# Side-chain changes in a nanobody directed at a thioredoxin family protein

The target was a thioredoxin family protein from Eubacteriales: MQSITNQEEVKEQIKAHDLVVVYFTGSACGACEVIKEKVENILAKYPKIKAIEVNGEKYPEVATSFEVYALPLMILFVQERESLRVGRNLDLREFEAKLVRYIKMM

The starting binder was a nanobody (VHH): QVQLQESGGGLVQAGGSLRLSCTTSGFTYTFDSMSWFRQAPGEEREFVGRIRARSGSTRYADSVKGRFTISRDNAKNTFYLQMNSLKTEDTAVYYCAAIVLREIRQYWGQGTQVTVSS

Here is the predicted structure of the unmutated complex.
């Protein structure tokens, strides 16, 4: 995942692509690296999805600008519109099923 | 009742230009984007380009970048595909499709034939 450190650049990515996953992570989050690996494995199947990562501990102003108050959190944007936000208890099968529905329209 | 209707297809020589139209009606609210796809006989449907209805931002397949342009006329509920520098490999049935993200649904037109002769 591409690491991004400011709100304006995150918004530019959301505007530039039809499908964007924004993964908010933190250094002190024990589960974040395990969840990140699982997410990256899924997204590798779908080159149409732009994946970006934001360290919400290091850049809390970016996280709060997207109303992210707990880590980890993942947000799916479709044509700039937030479609799905999921936290630590992510159901990856349900997430992937929804991704596939959007990808088929793109 | 949602309806999309393509028009403007026909026969054109390689190197020529053609403009397709997609007229929309029956949407209960603004759709999110309009896409153009094409399908040659025996081939899968191929993405050509997309315009976002609110912002007007566009995106194109690599095979048509610099040659094709999507535009809109809100007063006529019409979207256009301007095709320049046409090649024989552009021969296909061209479809417009409207995406409604709230429904996670795509509505299709009936298609219009474009034939590019050498």
């Amino acid at each position: 995942m591409q690491s991004i450190t400011n709100q304006e650049e995150v918004k530019e990515q959301i505007k530039a692509h039809d499908l964007v996953v924004v993964y908010f992570t933190g250094s002190a989050c024990g589960a974040c690296e395990v969840i990140k690996e699982k997410v990256e494995n899924i997204l590798a199947k779908y080159p149409k999805i732009k994946a970006i990562e934001v360290n919400g501990e290091k850049y809390p102003e970016v996280a709060t600008s997207f109303e992210v108050y707990a880590l980890p959190l993942m947000i799916l944007f479709v044509q700039e519109r937030e479609s799905l936000r999921v936290g630590r208890n992510l159901d990856l099968r349900e997430f992937e099923a929804k991704l596939v529905r959007y990808i088929k329209m793109m | 009742q949602v309806q999309l209707q393509e028009s403007g297809g026909g026969l054109v020589q390689a190197g020529g230009s053609l403009r397709l139209s997609c007229t929309t009606s029956g949407f209960t609210y603004t759709f999110d984007s309009m896409s153009w796809f094409r399908q040659a006989p025996g081939e899968e449907r191929e993405f050509v380009g997309r315009i976002r209805a609110r912002s007007g931002s566009t995106r194109y397949a690599d095979s048509v970048k610099g040659r094709f342009t999507i535009s809109r006329d809100n007063a006529k509920n019409t979207f256009y595909l301007q095709m320049n520098s046409l090649k024989t490999e552009d021969t296909a049935v061209y479809y417009c499709a409207a995406i409604v993200l709230r429904e996670i649904r795509q509505y299709w037109g009936q298609g219009t034939q474009v034939t590019v002769s050498s």

The site combined a polar patch, including target D18, Q79, E80 and R81, with a more hydrophobic surface around target V78, Y102, M105 and M106. The binder's CDR1 and CDR2 loops faced mainly the polar patch, while CDR3 lay against the target's C-terminal helix. Residues were numbered sequentially along each chain, without an antibody numbering scheme.

All structures and binding outcomes were computed, and none was measured. Each candidate was built on and compared with the working design, the best up to that point.

## CDR3 and the polar patch

The first candidate carried L101->E, replacing a CDR3 leucine that rested against target V78, R81 and Y102. The prediction was a far worse binder. No reliable bound structure emerged, probably because a carboxylate is costly to bury among valine, tyrosine and the aliphatic part of an arginine.

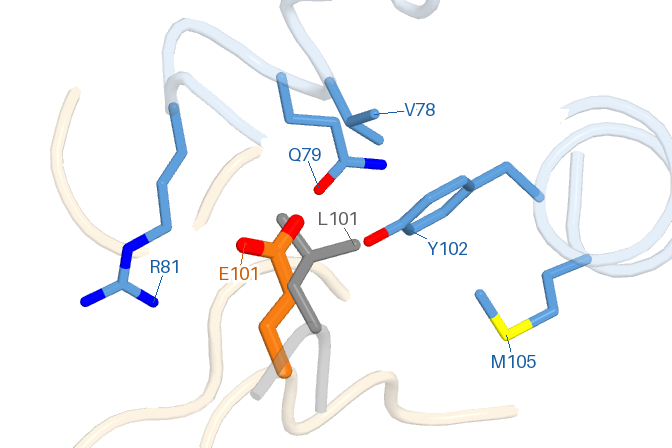
L101->E is overlaid on the earlier design's pose near target V78, R81 and Y102, with the old side chain gray, the new one orange and target residues blue. Throughout, dashed lines are the polar contacts of just the one model drawn; the text follows the consensus of the predictions, so the two can differ.

S33->M and R52->K were tested together. In CDR1, S33 had hydrogen-bonded to target Q79. In CDR2, R52 had formed salt bridges with target D18 and E80, touched Q79 and hydrogen-bonded to the backbone of K15 and H17. With both changes in place, predicted binding was far weaker than for the working design, and the binder's placement was uncertain. Methionine lacks serine's hydroxyl and lysine lacks arginine's broad hydrogen-bonding group, so either could have contributed.

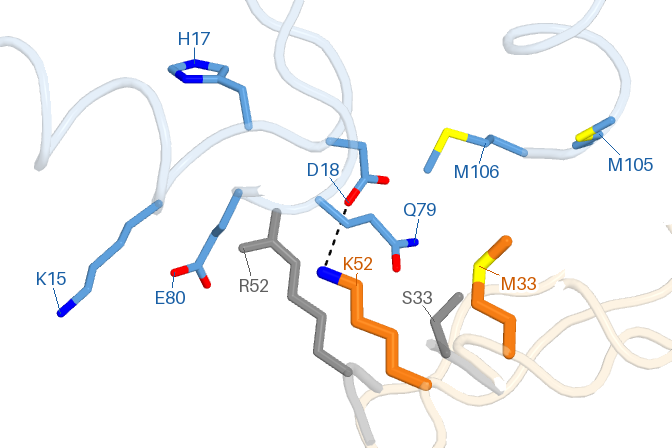
S33->M and R52->K are shown with target D18, Q79 and E80.

R59->H replaced a CDR2 arginine that formed a salt bridge with target D18. The variant showed essentially unchanged predicted binding and was not kept. Histidine hydrogen-bonded to the same aspartate, suggesting that a full positive charge was unnecessary here.

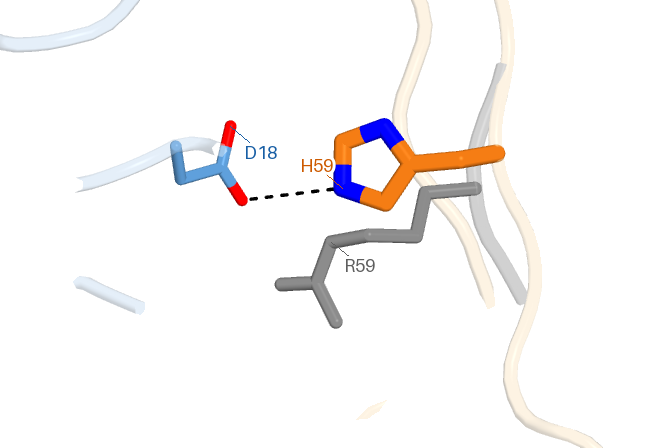
R59->H is shown beside target D18.

S33->D put an acid in place of the serine bonded to target Q79. Computed affinity worsened sharply, and no dependable pose was found. A negative charge may have been unwelcome so near target D18 and E80, as may the extra size.

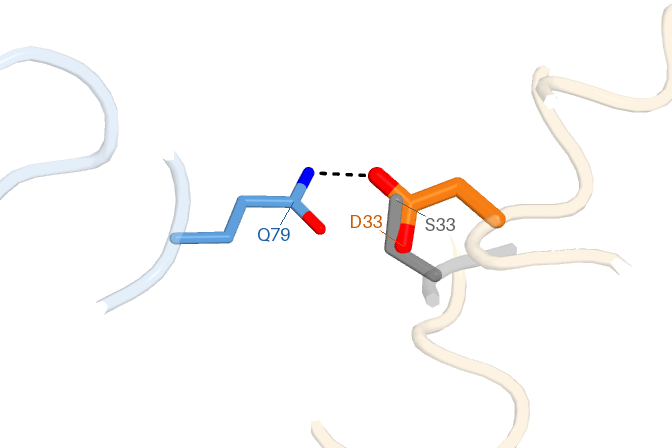
S33->D is shown beside target Q79.

R50->G removed a CDR2 side chain that paired with target D18, hydrogen-bonded to the backbone of target M105 and leaned on M106. Owing to this change, the modelled complex weakened. Its geometry was uncertain, but glycine could supply neither the charge nor the reach that had linked the two parts of the site.

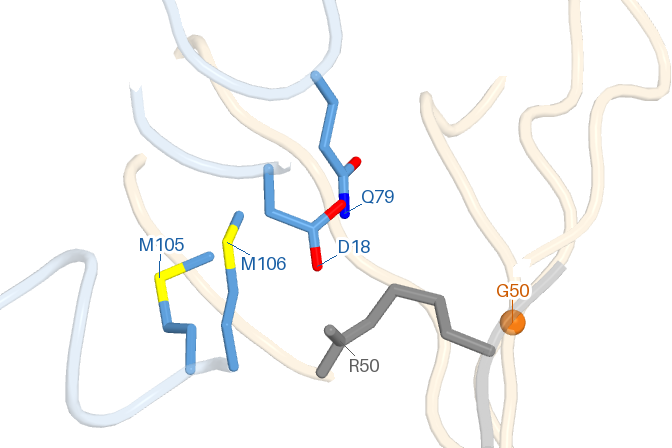
R50->G is shown with target D18, M105 and M106.

## The C-terminal helix and the Q79 loop

I104->W and R105->W placed adjacent tryptophans in CDR3. I104 had sat against target R101 and Y102, whereas R105 only grazed target M105. The result was a far worse predicted binder with no well-defined pose. The large rings may not have fitted along the helix, although their effects were not separated.

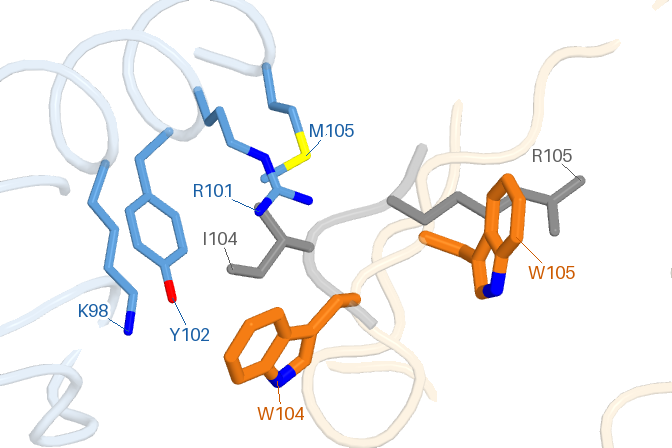
I104->W and R105->W are overlaid on the earlier design's pose near target R101, Y102 and M105.

R105->W was next paired with Q106->Y. Both original residues met target M105, the arginine marginally and the glutamine more closely. With these aromatics in place, binding was expected to be far weaker than for the working design. New contacts could not be assigned, but crowding near that methionine was plausible.

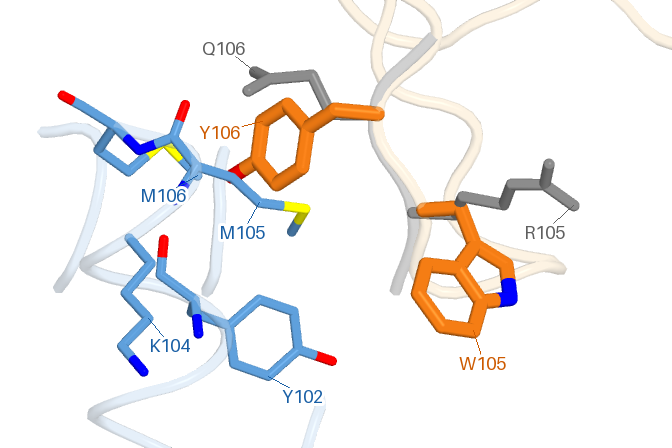
R105->W and Q106->Y are overlaid on the earlier design's pose near target Y102, K104 and M105.

R52->S and R105->Y replaced the arginine bridging target D18 and E80 and the one brushing target M105. This variant showed poorer computed binding and no settled pose. Serine was probably too short to reach the former partners of R52, though the tyrosine may also have mattered.

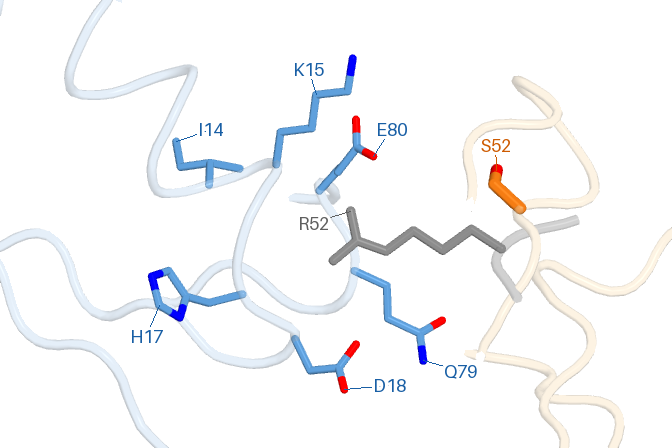
R52->S is shown with target D18, Q79 and E80.

I104->W and Q106->F enlarged the isoleucine against target R101 and Y102 and the glutamine against target M105. Predicted affinity fell steeply, and the binder could not be placed reliably. Neither change was isolated, but the result again suggested limited room along the helix.

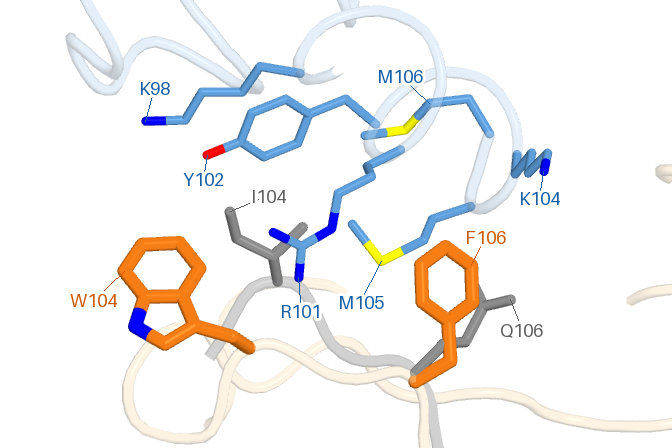
I104->W and Q106->F are overlaid on the earlier design's pose near target R101, Y102 and M105.

S33->H and R52->Y substituted rings for the serine bonded to target Q79 and the arginine paired with target D18 and E80. Together they greatly weakened the modelled complex, leaving its arrangement unclear. Either ring could have crowded the loop around target Q79.

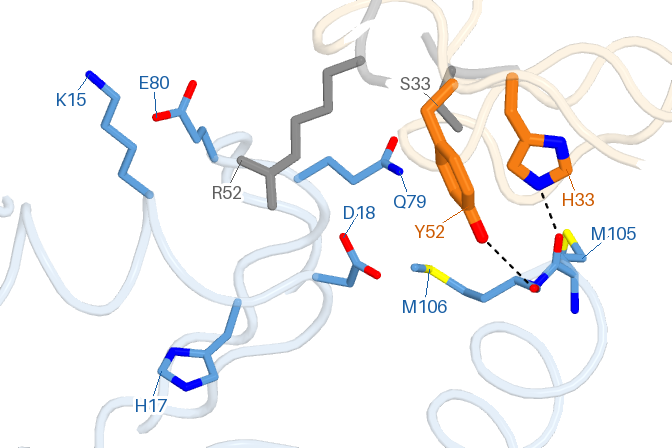
S33->H and R52->Y are shown with target D18, Q79 and E80.

S33->T added a methyl group to the side chain that hydrogen-bonded to target Q79. The prediction was a far worse binder, without a trustworthy pose. Because threonine retains a hydroxyl, the likely problem was a lack of space for its branch.

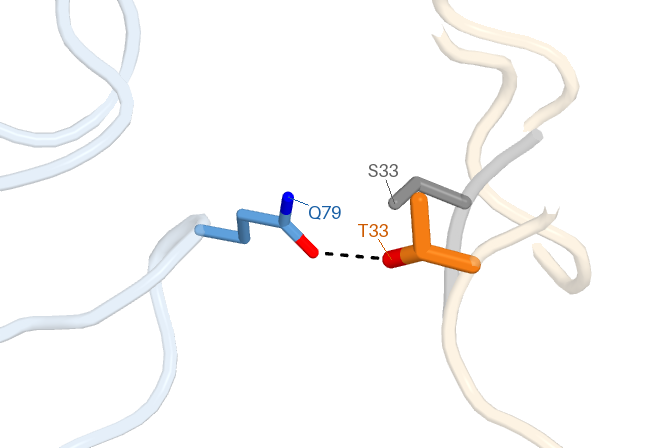
S33->T is shown beside target Q79.

Q106->A shortened the CDR3 residue lying against target M105. With alanine in place, predicted binding was stronger, and this candidate became the working design. Alanine still touched the methionine, binder framework residue F37 met target M106, and the backbones of binder E103 and I104 gained hydrogen bonds to target R101. Meanwhile, binder R52 lost its bonds to the backbone of target K15 and H17, and binder I99 left target M106. The smaller side chain may have let CDR3 settle more closely against the helix.

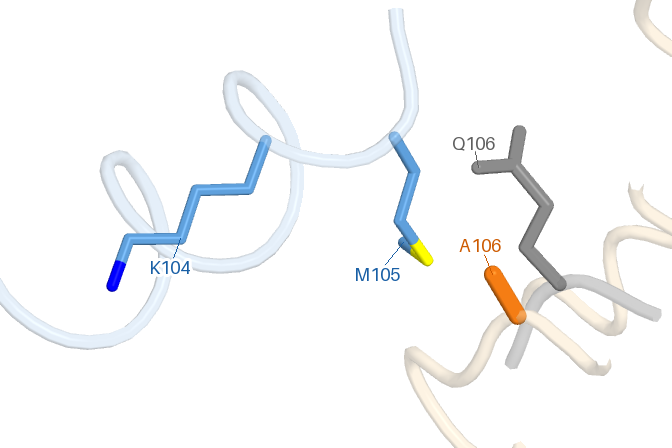
Q106->A is shown with target K104 and M105.

## The D18 and Q79 loops and their surroundings

R52->L and S57->N both altered CDR2. In the working design, R52 touched target Q79 and E80 and formed a salt bridge with the latter, while S57 had no consistent target contact. The variant showed far better predicted binding, and both changes were carried forward. Leucine lay against target Q79, and asparagine lightly touched target E80. Compact nonpolar packing may have outweighed an exposed salt bridge, but the gain could not be assigned to either change alone.

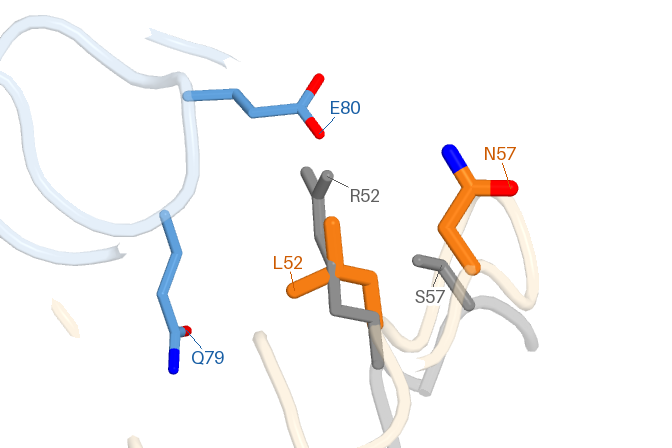
R52->L and S57->N are shown with target Q79 and E80.

S33->Y was combined with I104->V. The serine bonded to target Q79, while the isoleucine now contacted target K98, R101, Y102 and M105. Computed affinity worsened greatly, and no reliable pose remained. Tyrosine may have overfilled a tight position, and valine may have covered less of the helix.

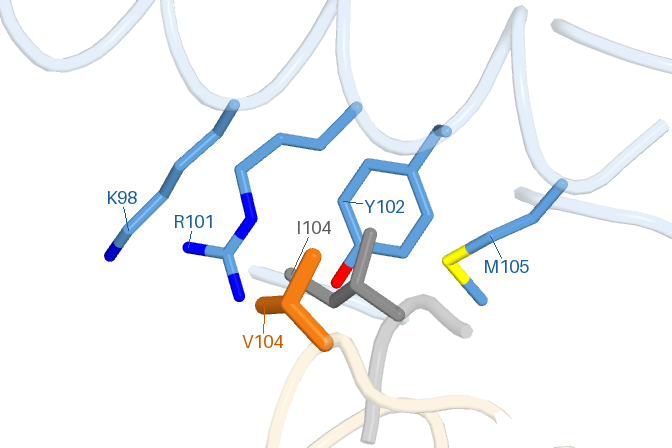
I104->V is shown with target K98, R101, Y102 and M105.

M34->Y was combined with R59->K. In CDR1, M34 had no persistent target contact. R59 by now hydrogen-bonded to the backbone of target K15 and A16, lay against target H17 and paired with D18. Owing to these changes, the modelled complex strengthened, and both entered the working design. Lysine retained only the bond to the backbone of target A16, and tyrosine made no lasting contact, so the contacts did not explain the gain.

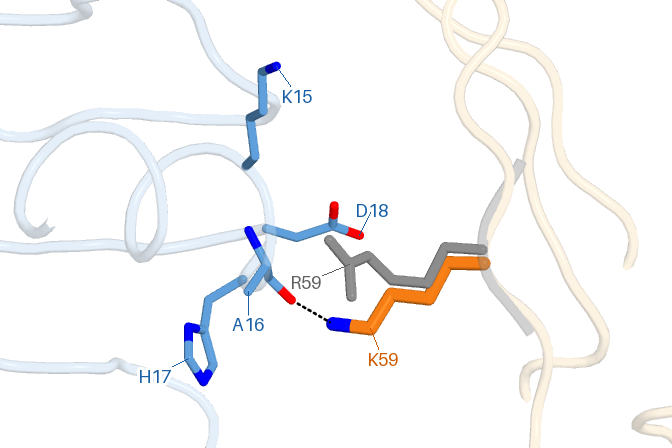
R59->K is shown with target K15, A16, H17 and D18.

S33->A removed the hydroxyl from the residue bonded to target Q79. The result was a worse predicted binder. Alanine scarcely reached the glutamine, and the backbone of binder L101 lost a hydrogen bond to target Y102. The hydroxyl therefore seemed to contribute something beyond small size.

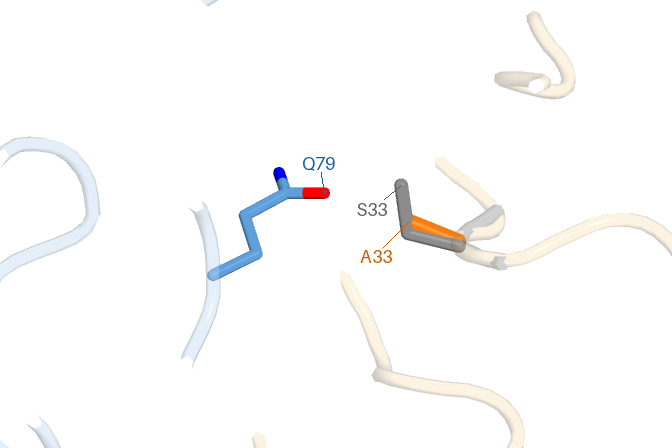
S33->A is shown beside target Q79.

S33->Q offered target Q79 a longer polar partner in place of the serine. With glutamine in place, predicted binding was far weaker than for the working design. A hydrogen bond to target Q79 persisted, and binder L101 now touched that residue too. However, binder L52 and N57 lost their packing and hydrogen bond, respectively, with target E80, and the L101 backbone lost its bond to target Y102. Accommodating the longer side chain apparently displaced its neighbours.

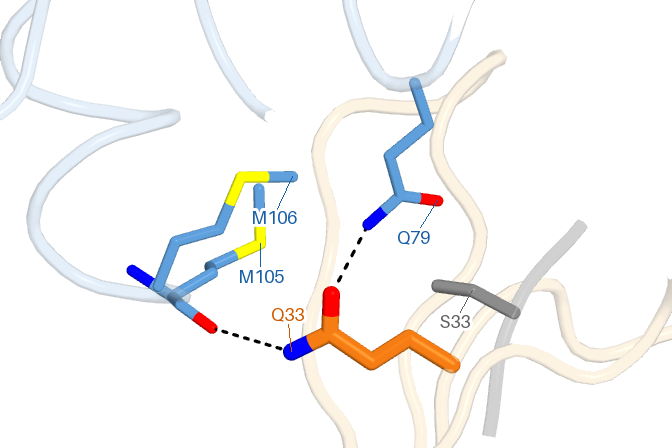
S33->Q is shown with target Q79, M105 and M106.

## The whole interface

The best design carried M34->Y, R52->L, S57->N, R59->K and Q106->A. Its interface was modelled with confidence, and it was predicted to bind far better than the start.

Its sequence was: QVQLQESGGGLVQAGGSLRLSCTTSGFTYTFDSYSWFRQAPGEEREFVGRILARSGNTKYADSVKGRFTISRDNAKNTFYLQMNSLKTEDTAVYYCAAIVLREIRAYWGQGTQVTVSS

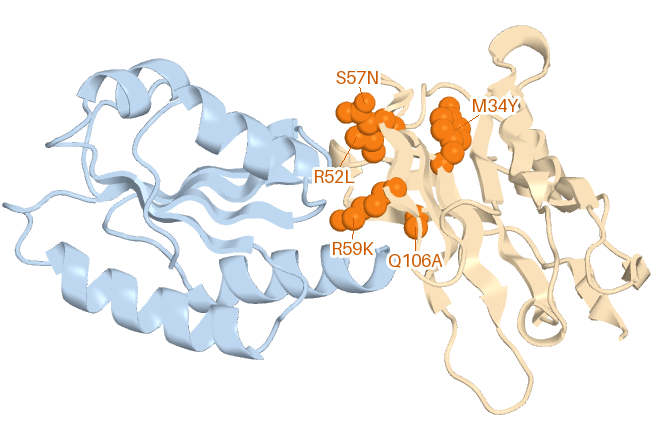
The final complex is shown with the target pale blue, the binder pale orange and the side chains that differ from the start as orange spheres.

At the polar patch, the predictions favored a small, unbranched hydrogen-bonding residue at binder position 33, facing target Q79. Every candidate without serine there fared worse. They also favored keeping the long, positive R50 opposite target D18, while binder D32, which paired with target R81, was never varied. Charge was less important elsewhere in CDR2: nonpolar L52 with polar N57 suited target Q79 and E80, and position 59 accepted several hydrogen-bond donors, with lysine favored alongside Y34.

Along the helix, the predictions favored medium aliphatic side chains at binder positions 101 and 104, around target Y102, and a small alanine at 106 against target M105. They argued against an acid at binder position 101, added bulk at 33, removal of the side chain at 50, and pairs of large aromatics across 104 to 106.